A minibinder for a bacterial peptidase A2 domain-containing protein

The target was a bacterial peptidase A2 domain-containing protein, or possibly one domain of it.

Target sequence: MGTFRYPIVLYSPDRSRSVAIEALVDTGATYTWVPAPVLQGLGHQPSFRQRLRLADGTVIERDGTEVVVEIDGARRTTIIIFGDPGSEALLGAVTLEQFSLAPDPIARRLVPVVALMAGNKAVESFGIRQKRRGESCGSSTCGAIRSPSRRPRCDGR

Starting binder sequence: DPNNPWDLFREGLKAALKSGDDEEAFEEFFKRLEKMTGRKYSDEEKKQIKDTFMFFAKALKARQ

Modelled complex:
């Protein structure tokens, strides 16, 4: 069995707003499902119909859309199916594949698939070639320095 | 990247989709993984990798 809940963040279409939710992992769901009121509250609208085969062989259609989702700090756009109000959010296998994450039901967490094959728990940004080029980080020309000290003040308390 | 186990894993998944024989596709992938890494995997490690492979193989088949 091994289902467990895991935090994910959903972003609004323009990414200006987000909501953190708990989604069930390892349920056998192919696609990620989120209750429609949650998606609608973020301003998402259906953009396509998705044909889905249920466990009993029944084929249904549900509204779907693409949503930017954050899991453990990484962001990807993934298909999300509009679920019934009050239903559980489900984190589907397609989304996990896009993030290169696998469920570890014993540890009750998601782990990089590469870590399973390279010695377990060895975590690194495997497969990510994107430089951390953020713009030259505030030290750019605004006279600001690229400073770790640009931290305004303290968010830290 | 040919030294990337994830690329090898994805190639195995593609083979499973093409052949429909997930067990055979997994075993072929696993042989290549052992060669690539030079590791001997315990039965538990192999089972976890296999369970992950089957989890994704199911998902990919459902994406018509």
């Amino acid at each position: 069995m091994g289902t467990f809940r895991y935090p994910i963040v959903l972003y609004s279409p323009d990414r200006s707003r987000s909501v953190a939710i708990e989604a069930l992992v390892d349920t056998g769901a192919t696609y990620t499902w989120v209750p429609a009121p949650v998606l609608q509250g973020l301003g998402h609208q259906p953009s396509f119909r998705q044909r889905l085969r249920l466990a009993d062989g029944t084929v249904i259609e549900r509204d779907g859309t693409e949503v930017v989702v954050e899991i453990d700090g990484a962001r990807r756009t993934t298909i999300i199916i509009f679920g019934d109000p009050g239903s559980e959010a489900l984190l589907g296998a397609v989304t996990l594949e896009q993030f290169s994450l696998a469920p570890d039901p014993i540890a009750r967490r998601l782990v990089p698939v590469v870590a399973l094959m390279a010695g377990n728990k060895a975590v690194e940004s495997f497969g990510i070639r994107q430089k951390r080029r953020g713009e030259s980080c505030g030290s750019s020309t605004c006279g600001a320095i690229r400073s770790p000290s640009r931290r305004p003040r303290c968010d830290g308390r | 990247d040919p030294n990337n186990p994830w690329d090898l894993f994805r190639e195995g998944l593609k083979a499973a989709l093409k052949s429909g024989d997930d067990e055979e596709a997994f075993e072929e992938f696993f042989k290549r993984l052992e060669k690539m890494t030079g590791r001997k995997y315990s039965d538990e490690e192999k089972k976890q990798i296999k369970d992950t492979f089957m989890f994704f193989a199911k998902a990919l088949k459902a994406r018509q």

All structures and binding effects described here were predicted rather than measured.

1. The first round combined F29Q and K58R and came out far behind the starting design in the prediction. Binder F29, in helix 2, had rested against target M117, while K58 had no steady partner. The variant could not be placed reliably, possibly because a polar amide was a poor substitute for the ring beside that methionine.

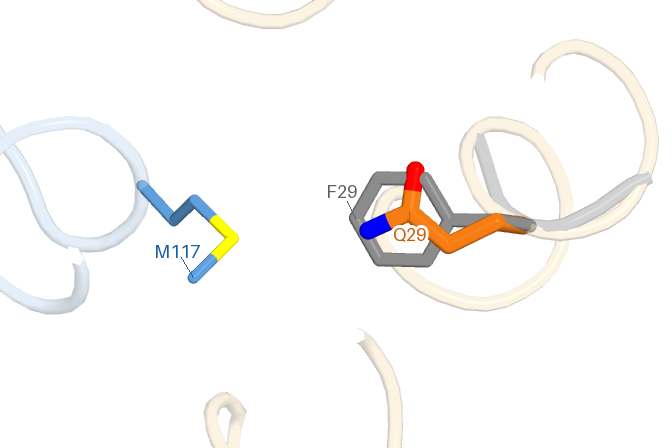
F29Q overlaid on the parent's pose near target M117, with the old side chain gray, the new one orange and the target blue. Here and below, any dashes link polar atoms that lie close in one sampled model; the text follows the consensus of the predictions, so the two can differ.

2. L33M with A59Q also ranked far worse, leaving the starting design as the parent. Binder L33 had been another partner of target M117, and A59 had only grazed target T30 and A93. No dependable binding geometry emerged, so disturbed packing at one site could not be distinguished from crowding at the other.

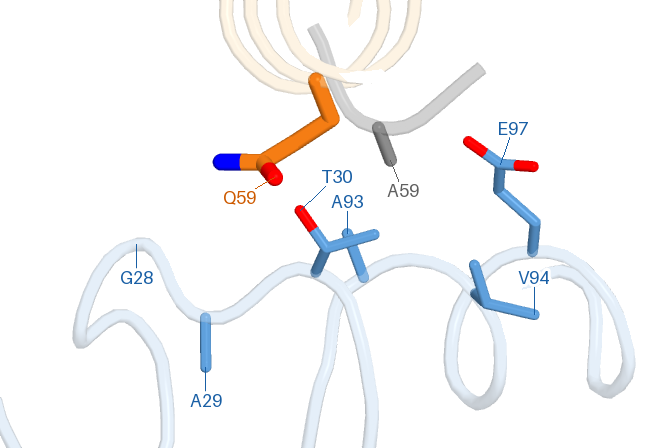
A59Q with target T30, A93, V94 and E97.

3. The edits F56N and A59V were computed to be unfavorable. Binder F56, in helix 3, had covered target L96 and E97. The variant bound in a different modelled orientation, with N56 hydrogen-bonding to the backbone of target P103 and touching L116, and V59 meeting target V113. The ring may have helped hold the original arrangement.

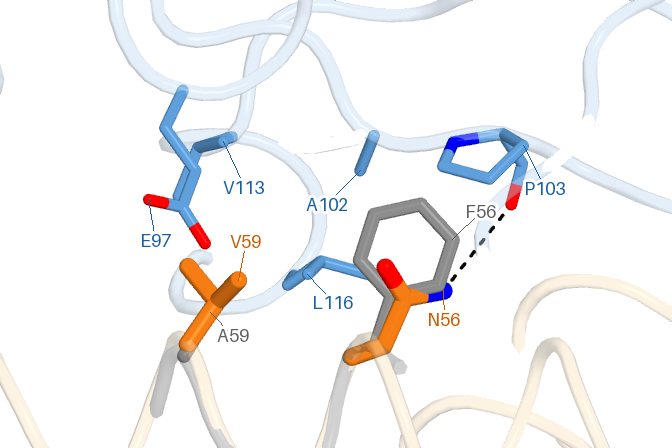
F56N and A59V near target P103, V113 and L116, with the parent overlaid on the new pose.

4. W6Y and E45I together came out far ahead in the prediction, and both passed into the new parent. Like the tryptophan, binder Y6 hydrogen-bonded to target S100 and lay against V113, but it exchanged target E97 for V114. Position 45, previously unengaged, now met target K121, plausibly along the lysine's hydrocarbon stem. The binder also shifted, moving T52 from target L116 to A102 and bringing F55 to target T27 and F56 to target S100.

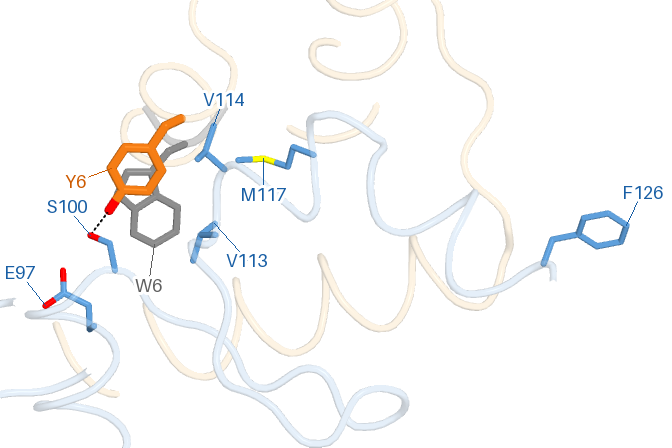
W6Y with target E97, S100, V113 and V114.

5. Pairing F56M with L60R ranked far worse than the new parent. Binder M56 kept target E97, S100 and V113 but no longer reached L96 or L101, and binder Y6 lost its hold on target S100. R60 added a salt bridge to target E97, which apparently could not make up for the lost packing.

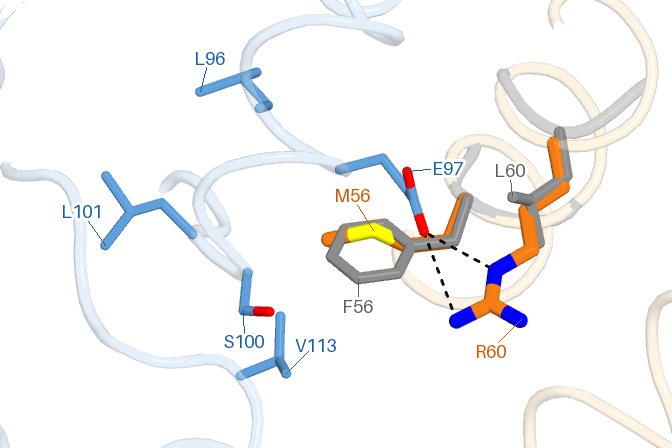
F56M and L60R with target L96, E97, S100 and L101.

6. N4V plus I45T was computed to be strongly unfavorable. Binder position 4 had no lasting contact before or after. Where I45 had leaned on target K121, the smaller, more polar threonine merely brushed target L116. That loss was the likelier cause, although N4V was not tested separately.

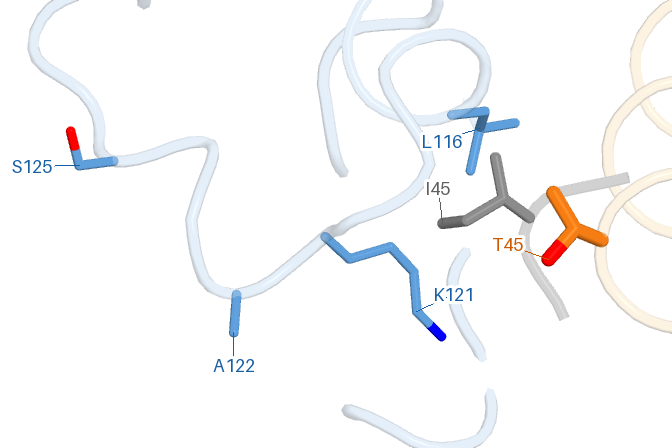
I45T with target L116 and K121.

7. With F55W and R63E, the design fell far behind in the prediction. Binder W55 retained target T27, A93, L96 and P103 and added hydrogen bonds to the target backbone at T27 and A29. However, the binder shifted, and its F56 left target S100 and L101. E63 also replaced a salt bridge to target E97 with a like charge. Excess bulk, repulsion or both could have been responsible.

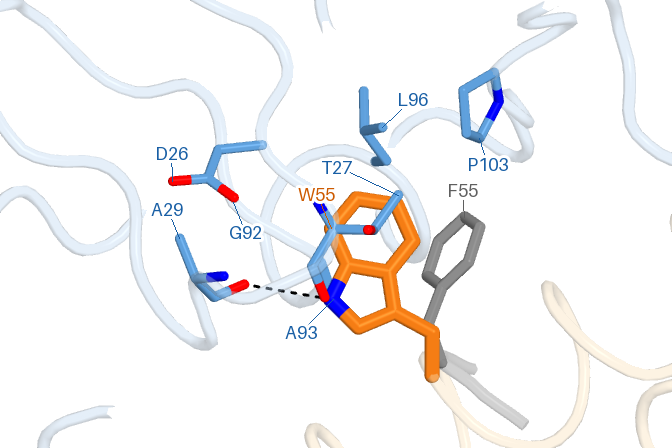
F55W with target T27, A29, A93, L96 and P103.

8. T37M and T52W ranked much worse. Binder position 37 stayed at the fringe of target M117. T52 had sat against target A102, whereas the tryptophan also reached target V111, V113, L116 and the P103 backbone. The binder moved and its K58 lost a hydrogen bond to target G28, suggesting that the large ring fitted only by displacing its surroundings.

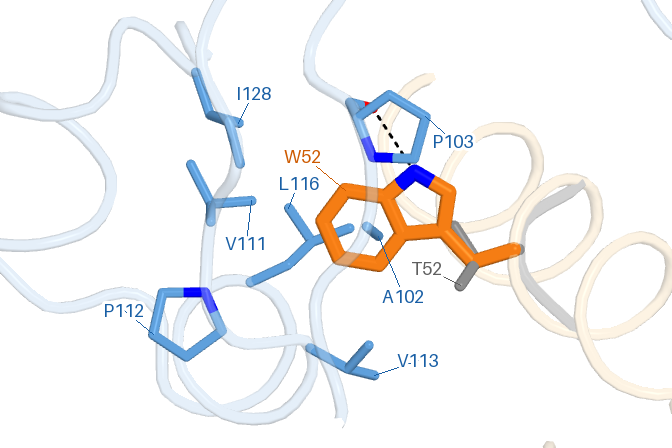
T52W near target A102, P103, V113 and L116, with the parent overlaid on the new pose.

9. D1S and the reversion Y6W were computed to be highly unfavorable. Binder position 1 remained unengaged. W6 touched target S100, V113 and V114 as tyrosine had, but without the S100 hydrogen bond, and a shift loosened binder contacts at F56, K58 and A59. The larger ring probably suited this site poorly, though D1S could have contributed.

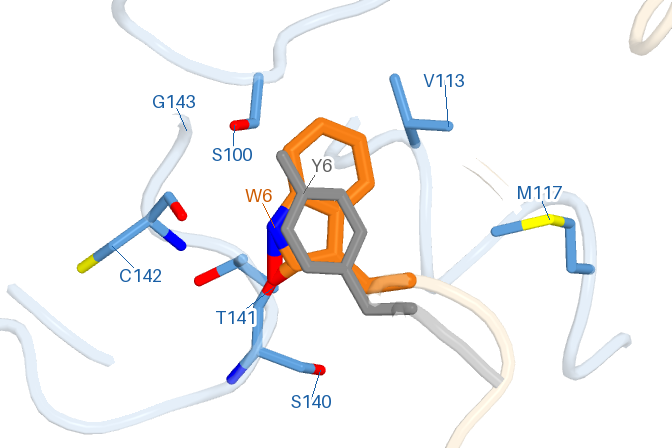
Y6W with target S100, V113 and M117.

10. E44Y with F55M ranked better, and this variant became the parent. Binder E44 had lacked a regular partner, but tyrosine hydrogen-bonded to target D104 and lay against I106, using both its hydroxyl and its ring. The flexible, nonpolar M55 preserved packing with target T27, A93 and L96. The gain, attributable to neither edit alone, came despite losing the salt bridge from binder R63 to target E97.

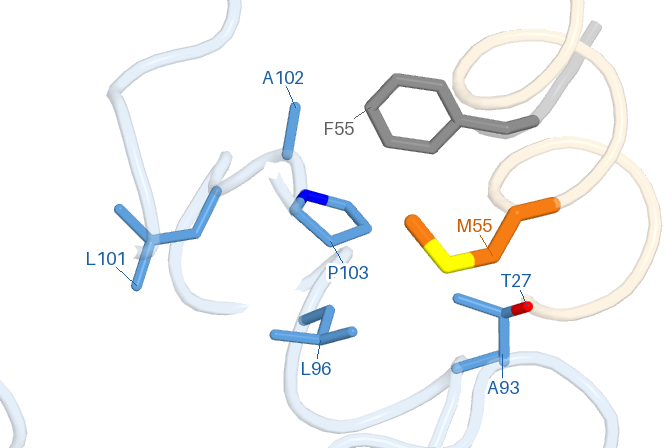
F55M with target T27, A93, L96 and P103.

11. The round with F9W and M55Q came out far behind that parent in the prediction. Binder W9 kept the phenylalanine's partners, target V113 and M117. Q55 held only target T27, giving up A93 and L96 as the binder shifted. Because glutamine resembles methionine in size, polarity was a plausible cause, alongside the added bulk at position 9.

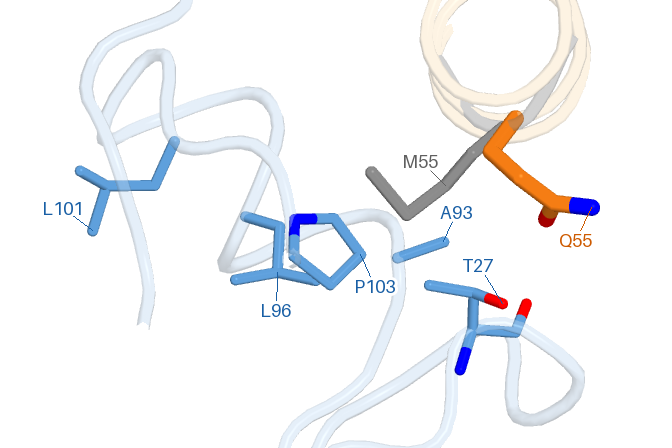
M55Q with target T27, A93 and L96.

12. M55R combined with F56L was computed to be very unfavorable. These neighboring binder residues had jointly covered target L96 and its surroundings, and the variant had no trustworthy placement. Introducing a charge while shrinking the adjacent side chain probably undermined this largely nonpolar patch.

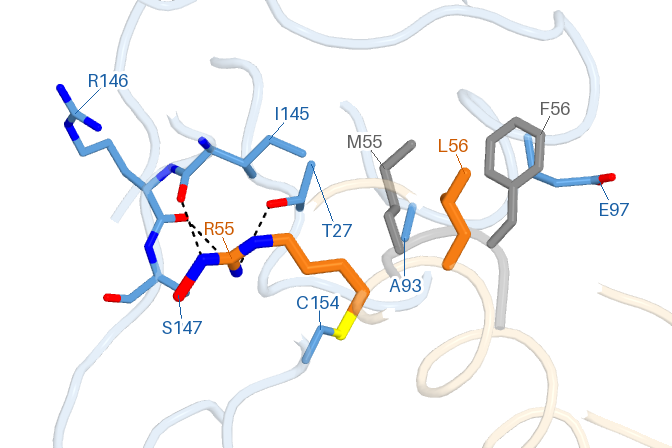
M55R and F56L with target T27, A93 and E97.

13. S42Q and Y44Q left the ranking essentially unchanged and were not kept. Binder position 42 lost a glancing contact with target N120. Q44 still lay against target I106 but made no hydrogen bond to D104, suggesting that this bond was dispensable.

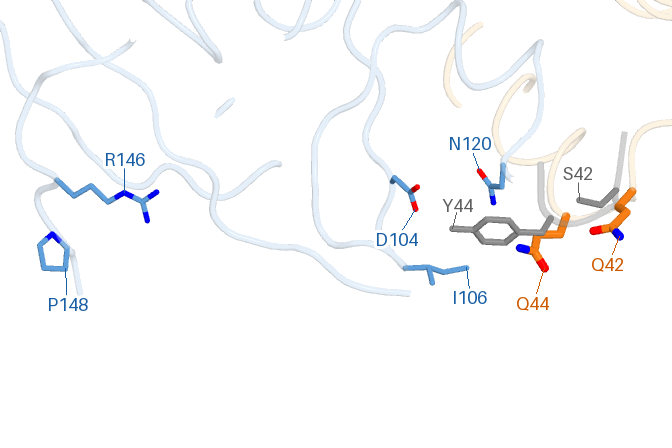
Y44Q and S42Q with target D104, I106 and N120.

14. R39Y together with Q48L ranked far worse. Binder R39, in a loop, had touched target A118 and hydrogen-bonded to its backbone, while Q48 had rested on target L116. The variant's position was too uncertain for contacts to explain the result.

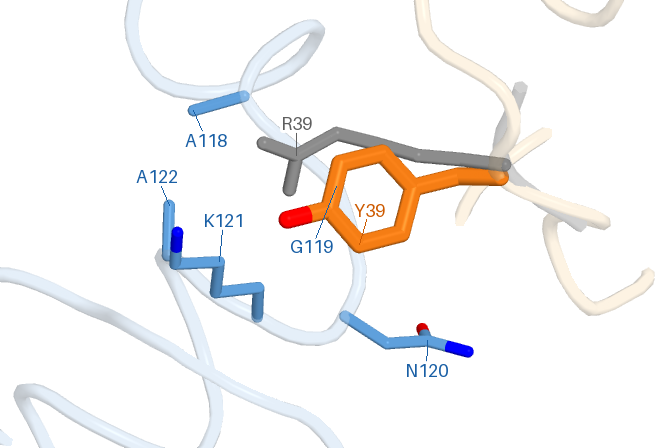
R39Y overlaid on the parent's pose near target A118, G119 and N120.

15. R39D and S42R came out about level in the prediction, so the parent stood. Binder D39 met target G119 instead of A118, R42 skimmed target Q130, and Y44 lost its bond to target D104. Arginine at position 39 therefore seemed inessential, and its loss alone was unlikely to explain the previous round.

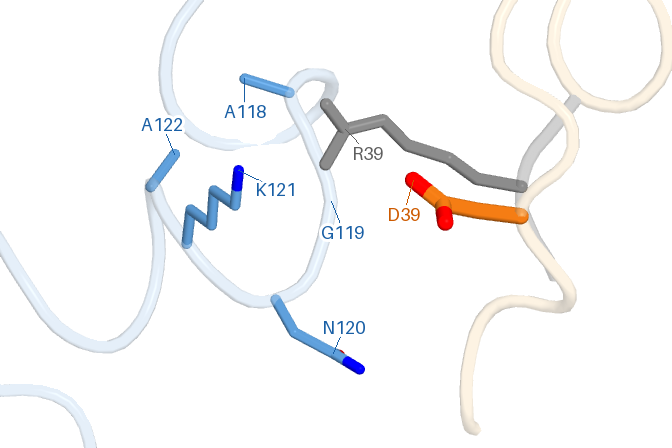
R39D with target A118, G119 and N120.

16. Y6E with Q48L was computed to be favorable, and both edits were carried forward. Binder L48 kept target L116, a natural match for leucine, and also reached D104. E6 made only faint contact, but binder R10 now hydrogen-bonded to target S100 and the E97 backbone, perhaps taking over the tyrosine's role. Since Q48L was tolerated here, round 14 more likely reflected R39Y or that particular pairing.

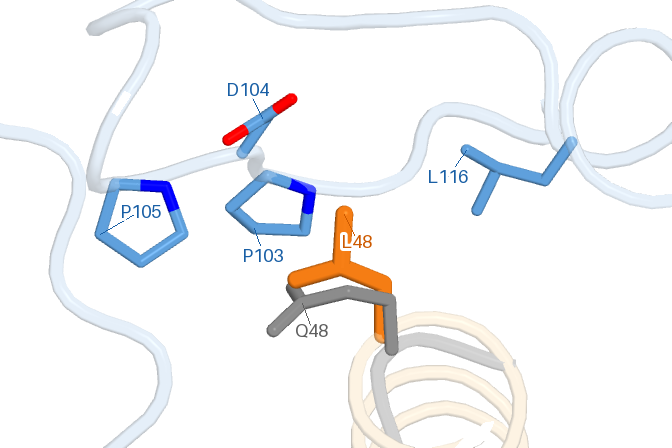
Q48L with target D104 and L116.

17. F56K and R63P ranked far worse than the updated parent. Binder F56 had covered target L96, E97 and S100, and R63 had touched target V94 and again paired with E97. No reliable complex was predicted. Lysine put a charge at a packing position, while proline removed the salt bridge and may have distorted the helix end.

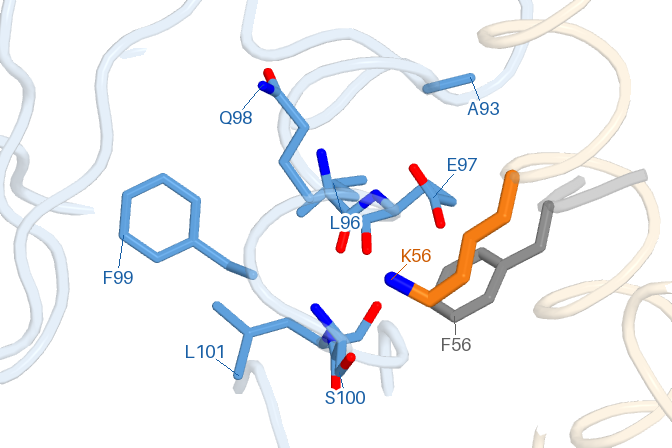
F56K overlaid on the parent's pose near target L96, E97 and S100.

18. P5L with A59Y came out behind in the prediction. Binder L5 kept target M117 and added A118. Y59 retained target V94 and E97 but lost A93, while binder L60 and R63 lost packing with target E97 and V94, respectively. The tyrosine may have been too large for a close approach that alanine allowed.

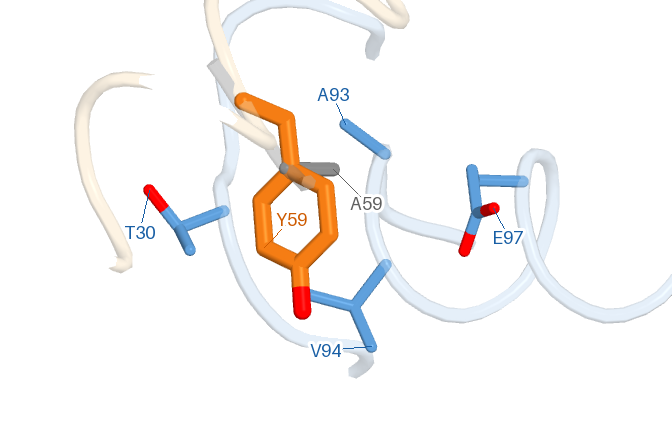
A59Y with target T30, A93, V94 and E97.

The best design came from round 16. It differed from the start by W6E, E44Y, E45I, Q48L and F55M, ranked far better, and had a confidently predicted interface.

Final binder sequence: DPNNPEDLFREGLKAALKSGDDEEAFEEFFKRLEKMTGRKYSDYIKKLIKDTFMMFAKALKARQ

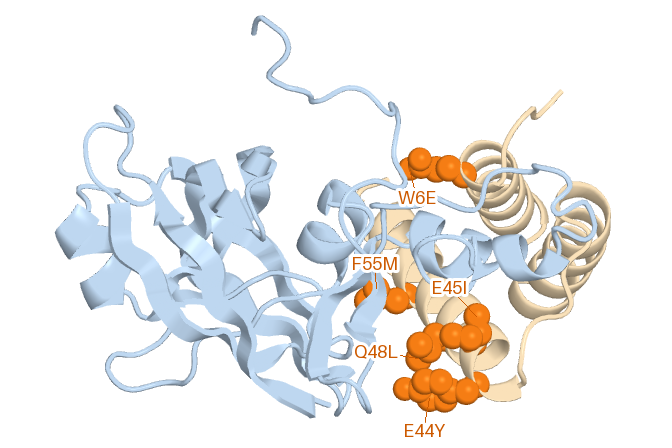
The final complex, with the target pale blue, the binder pale orange and the side chains changed from the start as orange spheres.

The predictions favored a binder that covered two largely nonpolar regions. Around target L116 and M117, binder P5, F9, F29, L33, Y41, L48 and I49 supplied aromatic and aliphatic packing. Along target A93 to E97, the preferred residues were methionine or phenylalanine at binder position 55, phenylalanine at 56 and a small alanine at 59, with a compact threonine at 52 beside target A102. Binder R10 and R63 complemented the charge of target E97. Isoleucine appeared preferable at binder position 45, although it was not among the final design's main contacts, and either tyrosine or glutamine at 44 could meet target I106.

The predictions disfavored polar or charged residues at binder positions 29, 55 and 56, tryptophan at 6, 52 or 55, larger residues at 59, and glutamate or proline at 63. Because edits came in pairs, these preferences remained inferences. Across the rounds, extra hydrogen bonds or salt bridges did not rescue variants that disturbed the central packing.